Interviewer: What surface does the binder cover?

Designer: A patch on a Cupriavidus calcium-binding protein, made of helices near the N-terminus, an acidic and hydrophobic loop between them, and the C-terminal tail.

Interviewer: The target sequence is: MAKRRIDSKREQRISMEIVVDAYTEEECAMAWYCHLEETLSFPFEARVRQTLAASPLRVSEQVCVTGLAHDQLCRFAIFVRAQHNQRDLVVPLAQLVPLRANQSTRLAVSDWHYWCDQGYSF

The starting nanobody is: QVQLVESGGGLVQAGGSLRLSCAASGYTDSIISMGWFRQAPGKEREGVAAMKYGRGRTLYADSVKGRFTISRDKGKNTVYLQMDSLKPEDTATYYCAAATLARFPPEFDHWGQGTQVTVSS

Computed backbone of the complex, before any changes:
Amino acid sequence: MAKRRIDSKREQRISMEIVVDAYTEEECAMAWYCHLEETLSFPFEARVRQTLAASPLRVSEQVCVTGLAHDQLCRFAIFVRAQHNQRDLVVPLAQLVPLRANQSTRLAVSDWHYWCDQGYSF
Amino acid sequence: QVQLVESGGGLVQAGGSLRLSCAASGYTDSIISMGWFRQAPGKEREGVAAMKYGRGRTLYADSVKGRFTISRDKGKNTVYLQMDSLKPEDTATYYCAAATLARFPPEFDHWGQGTQVTVSS
């Protein structure tokens, strides 16, 4: 398994501001969901950064992210509602990179990418 | 990196009290939570108490709820375990542990050397 690089600033932000009170899987999932719900500014444009078997999106495609999916869908990962080719999709946030989003949205998505890329779970 | 040193262990009669201290040094700004663990001879190490550094939320093992209290002195980089109403079953080596990564499931990645607590009947 490849060695994962630790980003001390992200570790501190995630632990002290996002999952700050979480001890259980459910608390951790809700902490991330609430953080992203409060922080992301919808809508925003995004580019697909990876292909996933459960998603129809391909690398380099662009979507308009319109909101978080319902919290019941986000028990194991964060999903978003996105529009692509006039279709409404529910896809993993981890798959998407914001293109023209405000700084808070870009930071929050990058922190979620870090969590996923480190292999952290809930 | 982070070094942890426990103190305050000793011999006490059942019903008595002890206060354990855990002094942290090194890169202490990296600490996100602290825990107390214990291990009696022939038994697996078990969690006793934990505290998240952000908002100070605590967690206790059912066997010590109401009797033990974890607390922190932020200015001195010290975490305490106040142990009241001690029972012979509390006899163990007590370890302080720190977590420095947000990973879930949680993992304590720094440990002290341990301090002995012996509760006589």
């Amino acid at each position: 398994m490849a060695k994962r690089r630790i980003d001390s600033k992200r570790e501190q932000r995630i632990s002290m501001e996002i999952v700050v009170d979480a001890y259980t899987e459910e608390e951790c999932a809700m902490a991330w969901y609430c953080h992203l719900e409060e922080t992301l500014s919808f809508p925003f444009e995004a580019r697909v950064r990876q292909t996933l078997a459960a998603s129809p999106l391909r690398v380099s495609e662009q979507v308009c992210v319109t909101g978080l999916a319902h919290d019941q869908l986000c028990r194991f990962a964060i999903f978003v509602r996105a529009q692509h080719n006039q279709r409404d999709l529910v896809v993993p946030l981890a798959q998407l990179v914001p293109l023209r989003a405000n700084q808070s949205t870009r930071l929050a998505v990058s922190d979620w990418h870090y969590w996923c890329d480190q292999g952290y779970s809930f | 990196q982070v070094q942890l040193v426990e103190s305050g262990g000793g011999l006490v009669q059942a019903g008595g009290s002890l206060r354990l201290s855990c002094a942290a040094s090194g890169y202490t700004d990296s600490i996100i939570s602290m825990g107390w663990f214990r291990q009696a001879p022939g038994k697996e190490r078990e969690g006793v108490a934990a505290m998240k550094y952000g908002r100070g939320r605590t967690l206790y093992a059912d066997s010590v709820k109401g009797r033990f209290t974890i607390s922190r002195d932020k200015g001195k980089n010290t975490v305490y375990l106040q142990m009241d109403s001690l029972k012979p079953e509390d006899t163990a080596t007590y370890y302080c542990a720190a977590a420095t990564l947000a990973r879930f499931p949680p993992e304590f990645d720094h440990w002290g050397q341990g301090t002995q607590v012996t509760v006589s009947s």

How should we read the comparisons?

Designer: All structures and binding changes are computational predictions, not observations. Each design is compared with the template, the best so far. Numbering is sequential along each chain, with no antibody scheme. The residues we discuss from 29 to 106 are the binder's, and the others are the target's.

Interviewer: Take S30L+A102N. Ser30 in CDR1 has a backbone hydrogen bond with the target's Gln12. Ala102 in CDR3 has one with Glu11 and rests against Ile14 and Ser15.

Designer: It is predicted to bind more weakly. Leu30 finds no lasting partner, and Asn102 contacts Trp115 and Tyr120 instead. Losing those helix bonds may be the cost.

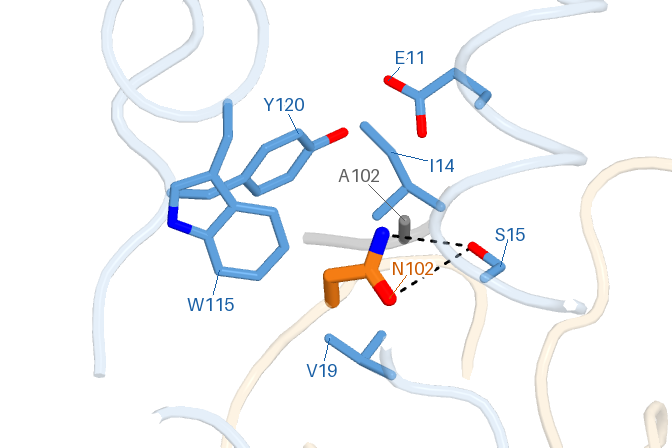
A102N near Glu11, Ile14 and Trp115, with the old side chain gray, the new one orange and target residues blue. Here and below, any dashes link polar atoms that lie close in one sampled model; some don't hold up in repeat predictions, and the text doesn't count them.

Interviewer: What about K52R+F104Y? Lys52 in CDR2 hydrogen-bonds to Ala22 and Tyr23. Phe104 in CDR3 nestles among Tyr23, Thr24, Glu25, Cys28, Trp115 and Ser121.

Designer: It underperforms badly in silico, with no reliable placement. Either the bulkier guanidinium or the added hydroxyl could disturb the fit around Tyr23.

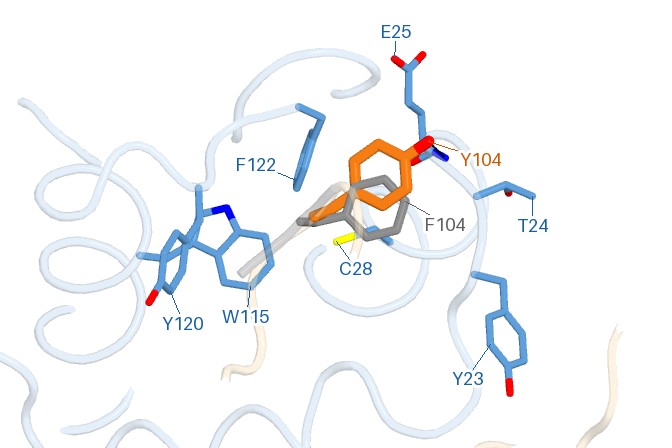
F104Y with Tyr23, Cys28 and Trp115.

Interviewer: And R55V+R103Y? Arg55 in CDR2 lies against Val20 and forms a salt bridge with Asp21, while Arg103 leans on Tyr120.

Designer: Predicted binding is much weaker, and the binder's position is uncertain. Valine cannot form that salt bridge, which may contribute.

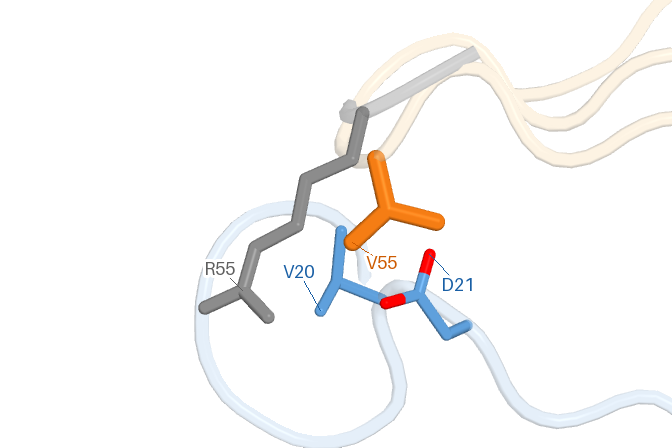
R55V overlaid on the template's pose, beside Val20 and Asp21.

Interviewer: In I31V+L101I, Ile31 grazes Gln12 and Met16, and Leu101 meets Ile6 and Glu11.

Designer: This design is predicted to bind far more weakly and has no dependable pose. Both replacements are conservative, and the contacts don't explain the drop.

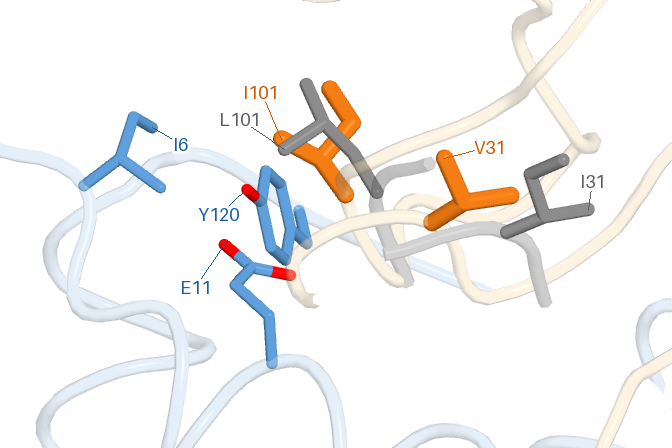
L101I and I31V, with Ile6, Glu11 and Tyr120.

Interviewer: How does S30F+I32F fare? Ser30 has its Gln12 bond, and Ile32 sits against Ser15 and Met16.

Designer: It underperforms in silico. Phe30 reaches Ser8 and Phe32 adds Glu11 and Gln12, but the backbone bonds from positions 29 and 30 to Gln12 disappear. The rings may push CDR1 out of alignment.

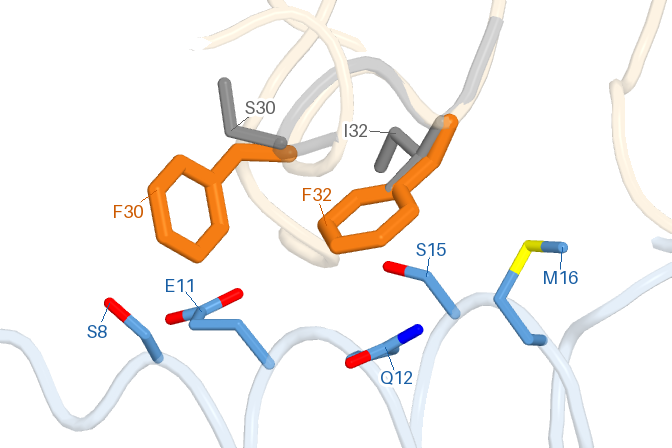
I32F and S30F, with Ser8, Gln12, Ser15 and Met16.

Interviewer: I32L+A102P alters Ile32 and Ala102, which both touch Ser15.

Designer: The prediction is much weaker binding, without a convincing pose. Proline lacks a backbone NH and might disrupt the Glu11 bond, though Leu32 could share the blame.

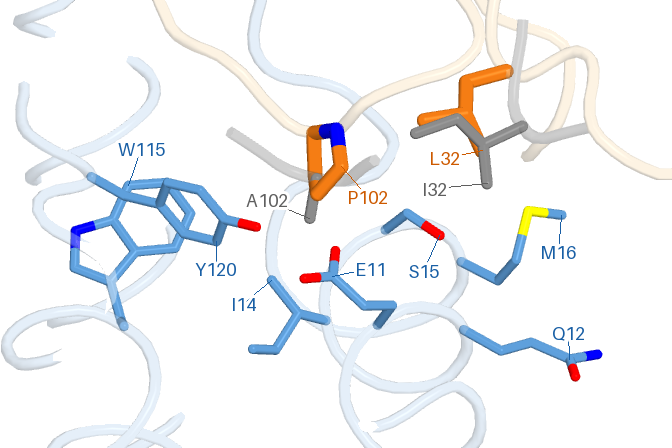
A102P and I32L, with Glu11, Ile14, Ser15 and Met16.

Interviewer: Consider D29F+Y53V. Asp29 has a backbone bond with Gln12, and Tyr53 in CDR2 rests on Met16.

Designer: Predicted binding is essentially unchanged, so the template stays. Phe29 keeps the bond and adds contact with Ser8, while Val53 only brushes Met16. Lys52 shifts its bonds to Val19 and Val20. Gains and losses may cancel.

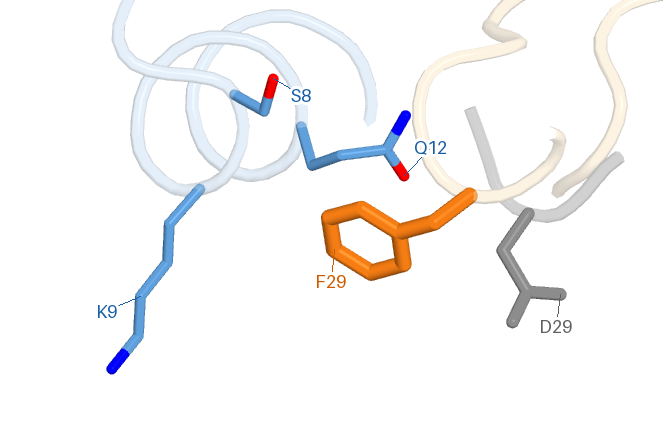
D29F with Ser8, Lys9 and Gln12.

Interviewer: What does D29E+Y53W do at those same Gln12 and Met16 contacts?

Designer: It outperforms in silico and becomes the template. Glu29 and Trp53 hardly touch their partners, but Ala50 gains a backbone bond with Tyr23. The benefit may come indirectly, from how CDR2 settles.

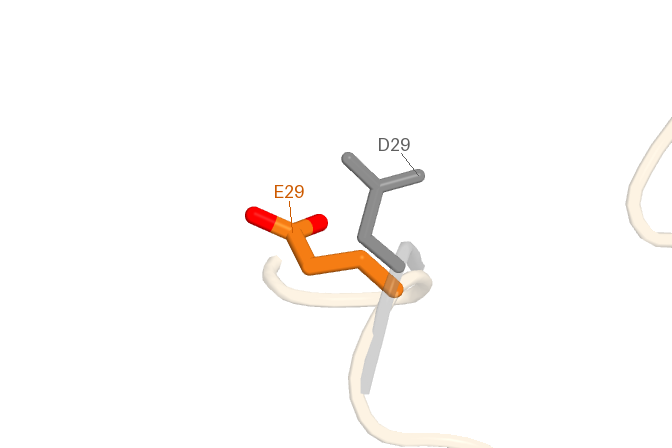
D29E, with no target residue close enough to draw.

Interviewer: In I31P+F104W, Ile31 skims Met16, while Phe104 lies between Tyr23 and Trp115 and pairs its backbone with Ser121.

Designer: It is predicted to bind more weakly. Pro31 remains peripheral. Trp104 keeps that setting and adds Ala22, but Ile32 loses Met16 and Ala102 loses Ser15. The larger ring or the proline may loosen the hold on the helix.

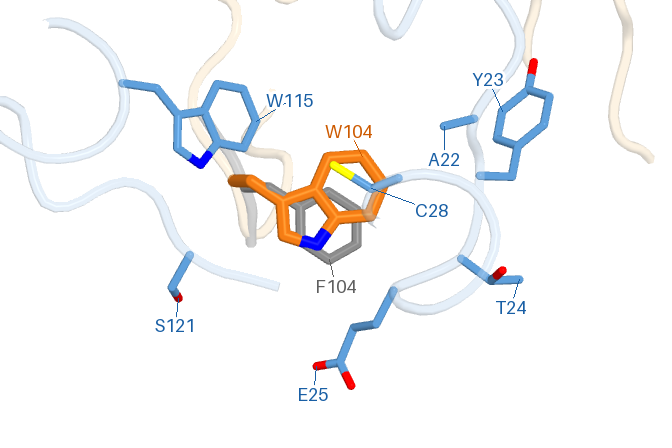
F104W with Ala22, Tyr23, Trp115 and Ser121.

Interviewer: Then G54D+R55Y? Gly54 lightly touches Met16 and Val20, and Arg55 pairs with Asp21.

Designer: In silico it underperforms severely, with no trustworthy pose. Removing a positive charge and adding a negative one near Asp21 probably clashes with this acidic loop.

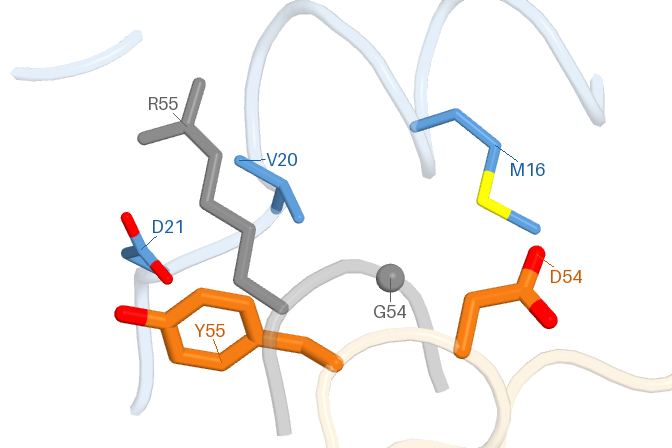
R55Y and G54D, with Met16, Val20 and Asp21.

Interviewer: A102V+F104Q replaces the alanine against Ile14 and the phenylalanine between Tyr23 and Trp115.

Designer: Much weaker binding is predicted, and the pose is unresolved. Valine might crowd the helix, or glutamine's long polar side chain might suit the aromatic surroundings poorly.

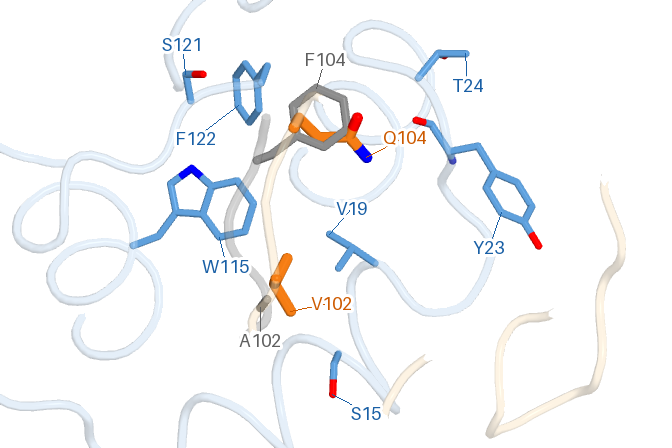
F104Q and A102V, with Ser15, Tyr23 and Trp115.

Interviewer: What of I31L+R57Y? Ile31 is marginal at Met16. Arg57 in CDR2 hydrogen-bonds to Asp21 and Tyr23 and forms a salt bridge with Glu27.

Designer: It is predicted to bind far more weakly and cannot be placed reliably. Losing arginine's charge and network is the likelier cause, though Leu31 isn't excluded.

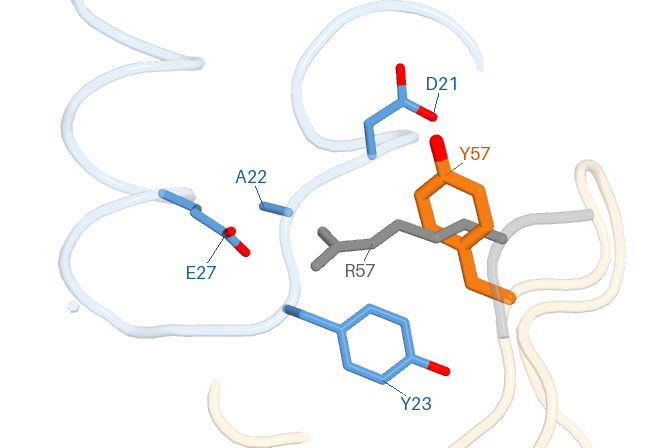
R57Y with Asp21, Tyr23 and Glu27.

Interviewer: In A102I+R103Y, Ala102 has its Glu11 bond, and Arg103 touches Tyr120 but sits near the like-charged Arg4.

Designer: The design underperforms in silico. Ile102 keeps Ile14 and Ser15 and adds Trp115 and Tyr120, but the Glu11 bond goes. Tyr103 has no steady partner, and Leu101 leaves Ile6 and Glu11. Those losses seem to outweigh any relief from repulsion.

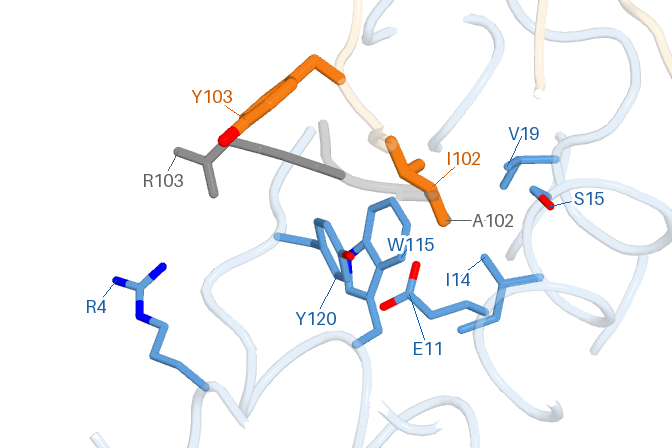
A102I and R103Y, with Arg4, Glu11, Ile14 and Tyr120.

Interviewer: And I32E+F104T? Ile32 contacts Ser15 and Met16, and Phe104 spans from Tyr23 to the C-terminal tail.

Designer: This one is predicted to bind more tightly and becomes the template. Glu32 keeps only Ser15, and Thr104 touches Ala22, Tyr23 and Cys28, giving up the tail. Ala50 and Pro106 now press on Tyr23, and Lys52 bonds to Val19's backbone. The smaller threonine may let the binder close around Tyr23, but neither replacement can take sole credit.

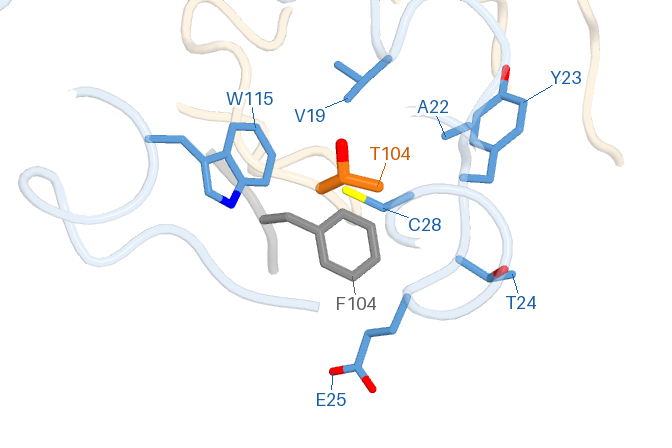
F104T with Ala22, Tyr23 and Cys28.

Interviewer: R57D+P106L changes Arg57, the partner of Asp21 and Glu27, and Pro106, which lies against Tyr23.

Designer: Predicted binding falls sharply, leaving no credible pose. Aspartate would probably repel both acidic residues, and losing proline could reshape CDR3.

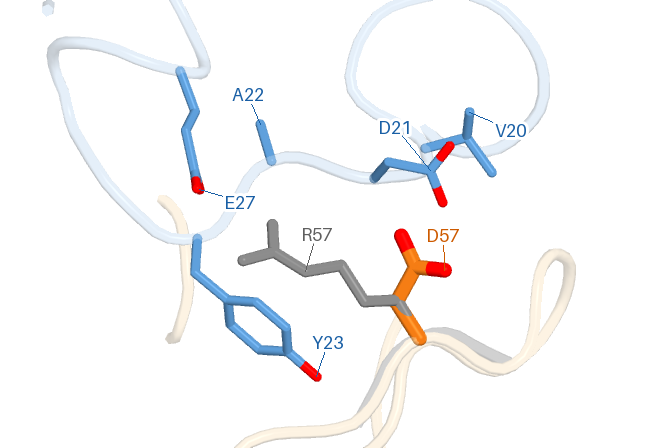
R57D overlaid on the template's pose, with Asp21, Tyr23 and Glu27.

Interviewer: How about E29D+G54A? Glu29 just reaches Gln12, and Gly54 skirts Met16 and Val20.

Designer: It underperforms heavily in silico. Asp29 and Ala54 make only faint contacts, which don't explain the result. Perhaps the CDR2 turn needs glycine's backbone freedom.

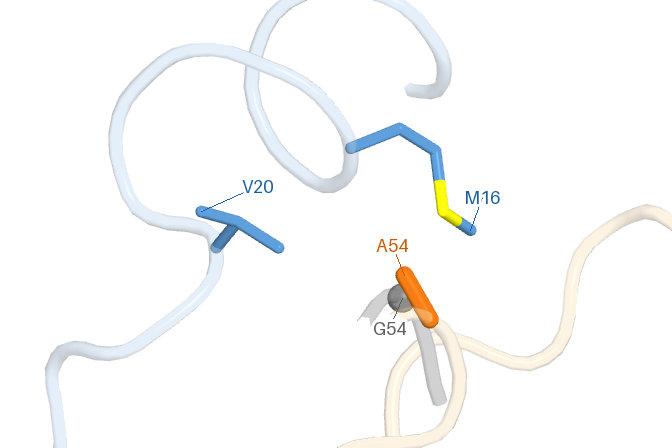
G54A with Met16 and Val20.

Interviewer: E29D+E32I restores two starting residues, replacing the glutamates by Gln12 and Ser15.

Designer: It is predicted to bind more weakly, although Asp29 regains the Gln12 bond and Ile32 regains Met16. At least one glutamate apparently helps in a way the contacts don't reveal.

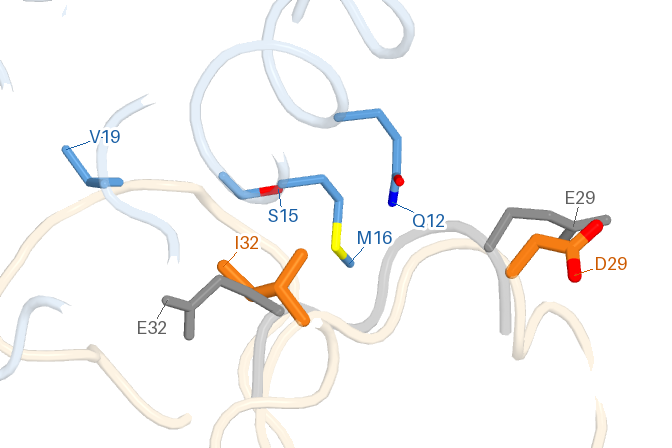
E32I and E29D, with Gln12, Ser15 and Met16.

Interviewer: What happens with L101F+P106K? Leu101 rests on Ile6, and Pro106 on Tyr23.

Designer: It is predicted to bind much more weakly, with no settled pose. Phenylalanine may fit poorly by Ile6, or flexible, charged lysine may be a poor substitute for proline's ring.

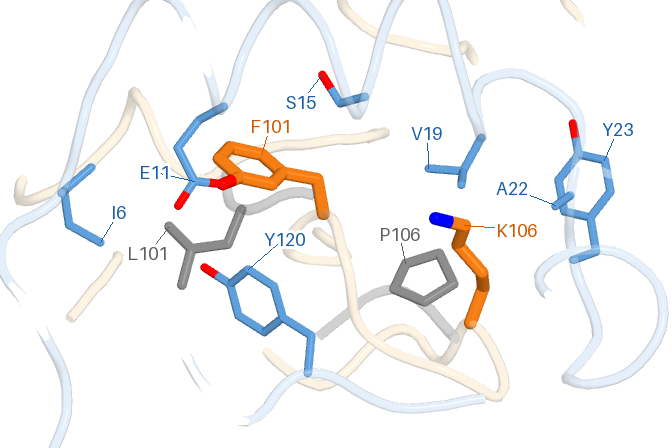
L101F and P106K, with Ile6, Glu11 and Tyr23.

Interviewer: Which design is best overall?

Designer: The one carrying D29E+I32E+Y53W+F104T. It far outperforms the start in silico, with a confidently modelled interface. Its sequence is: QVQLVESGGGLVQAGGSLRLSCAASGYTESIESMGWFRQAPGKEREGVAAMKWGRGRTLYADSVKGRFTISRDKGKNTVYLQMDSLKPEDTATYYCAAATLARTPPEFDHWGQGTQVTVSS

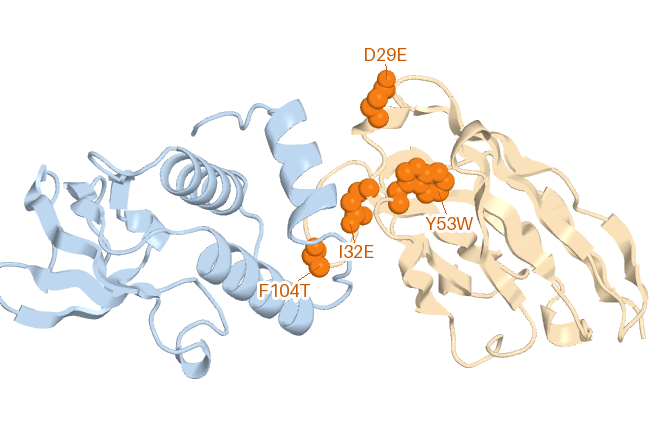
The final complex, with the target pale blue, the binder pale orange and the changed side chains as orange spheres.

Interviewer: So what does this target want?

Designer: The predictions favor enclosing the target's Tyr23 with backbone bonds from CDR2 and packing from Ala50, Lys52, Arg57, Leu59, Thr104 and Pro106. They favor positive side chains along the acidic loop: Arg55 for Asp21, Arg57 for Glu27, and Lys52 for the backbone. Near the N-terminus, they favor Leu101 against Ile6 and a small Ala102 that keeps its Glu11 bond. Compact Thr104 does well alongside Glu32, as does Trp53 alongside Glu29.

They argue against removing the CDR2 arginines, replacing Gly54 or Pro106, and adding bulk just to gain contacts. Since the replacements come in pairs, each single-position preference remains an inference.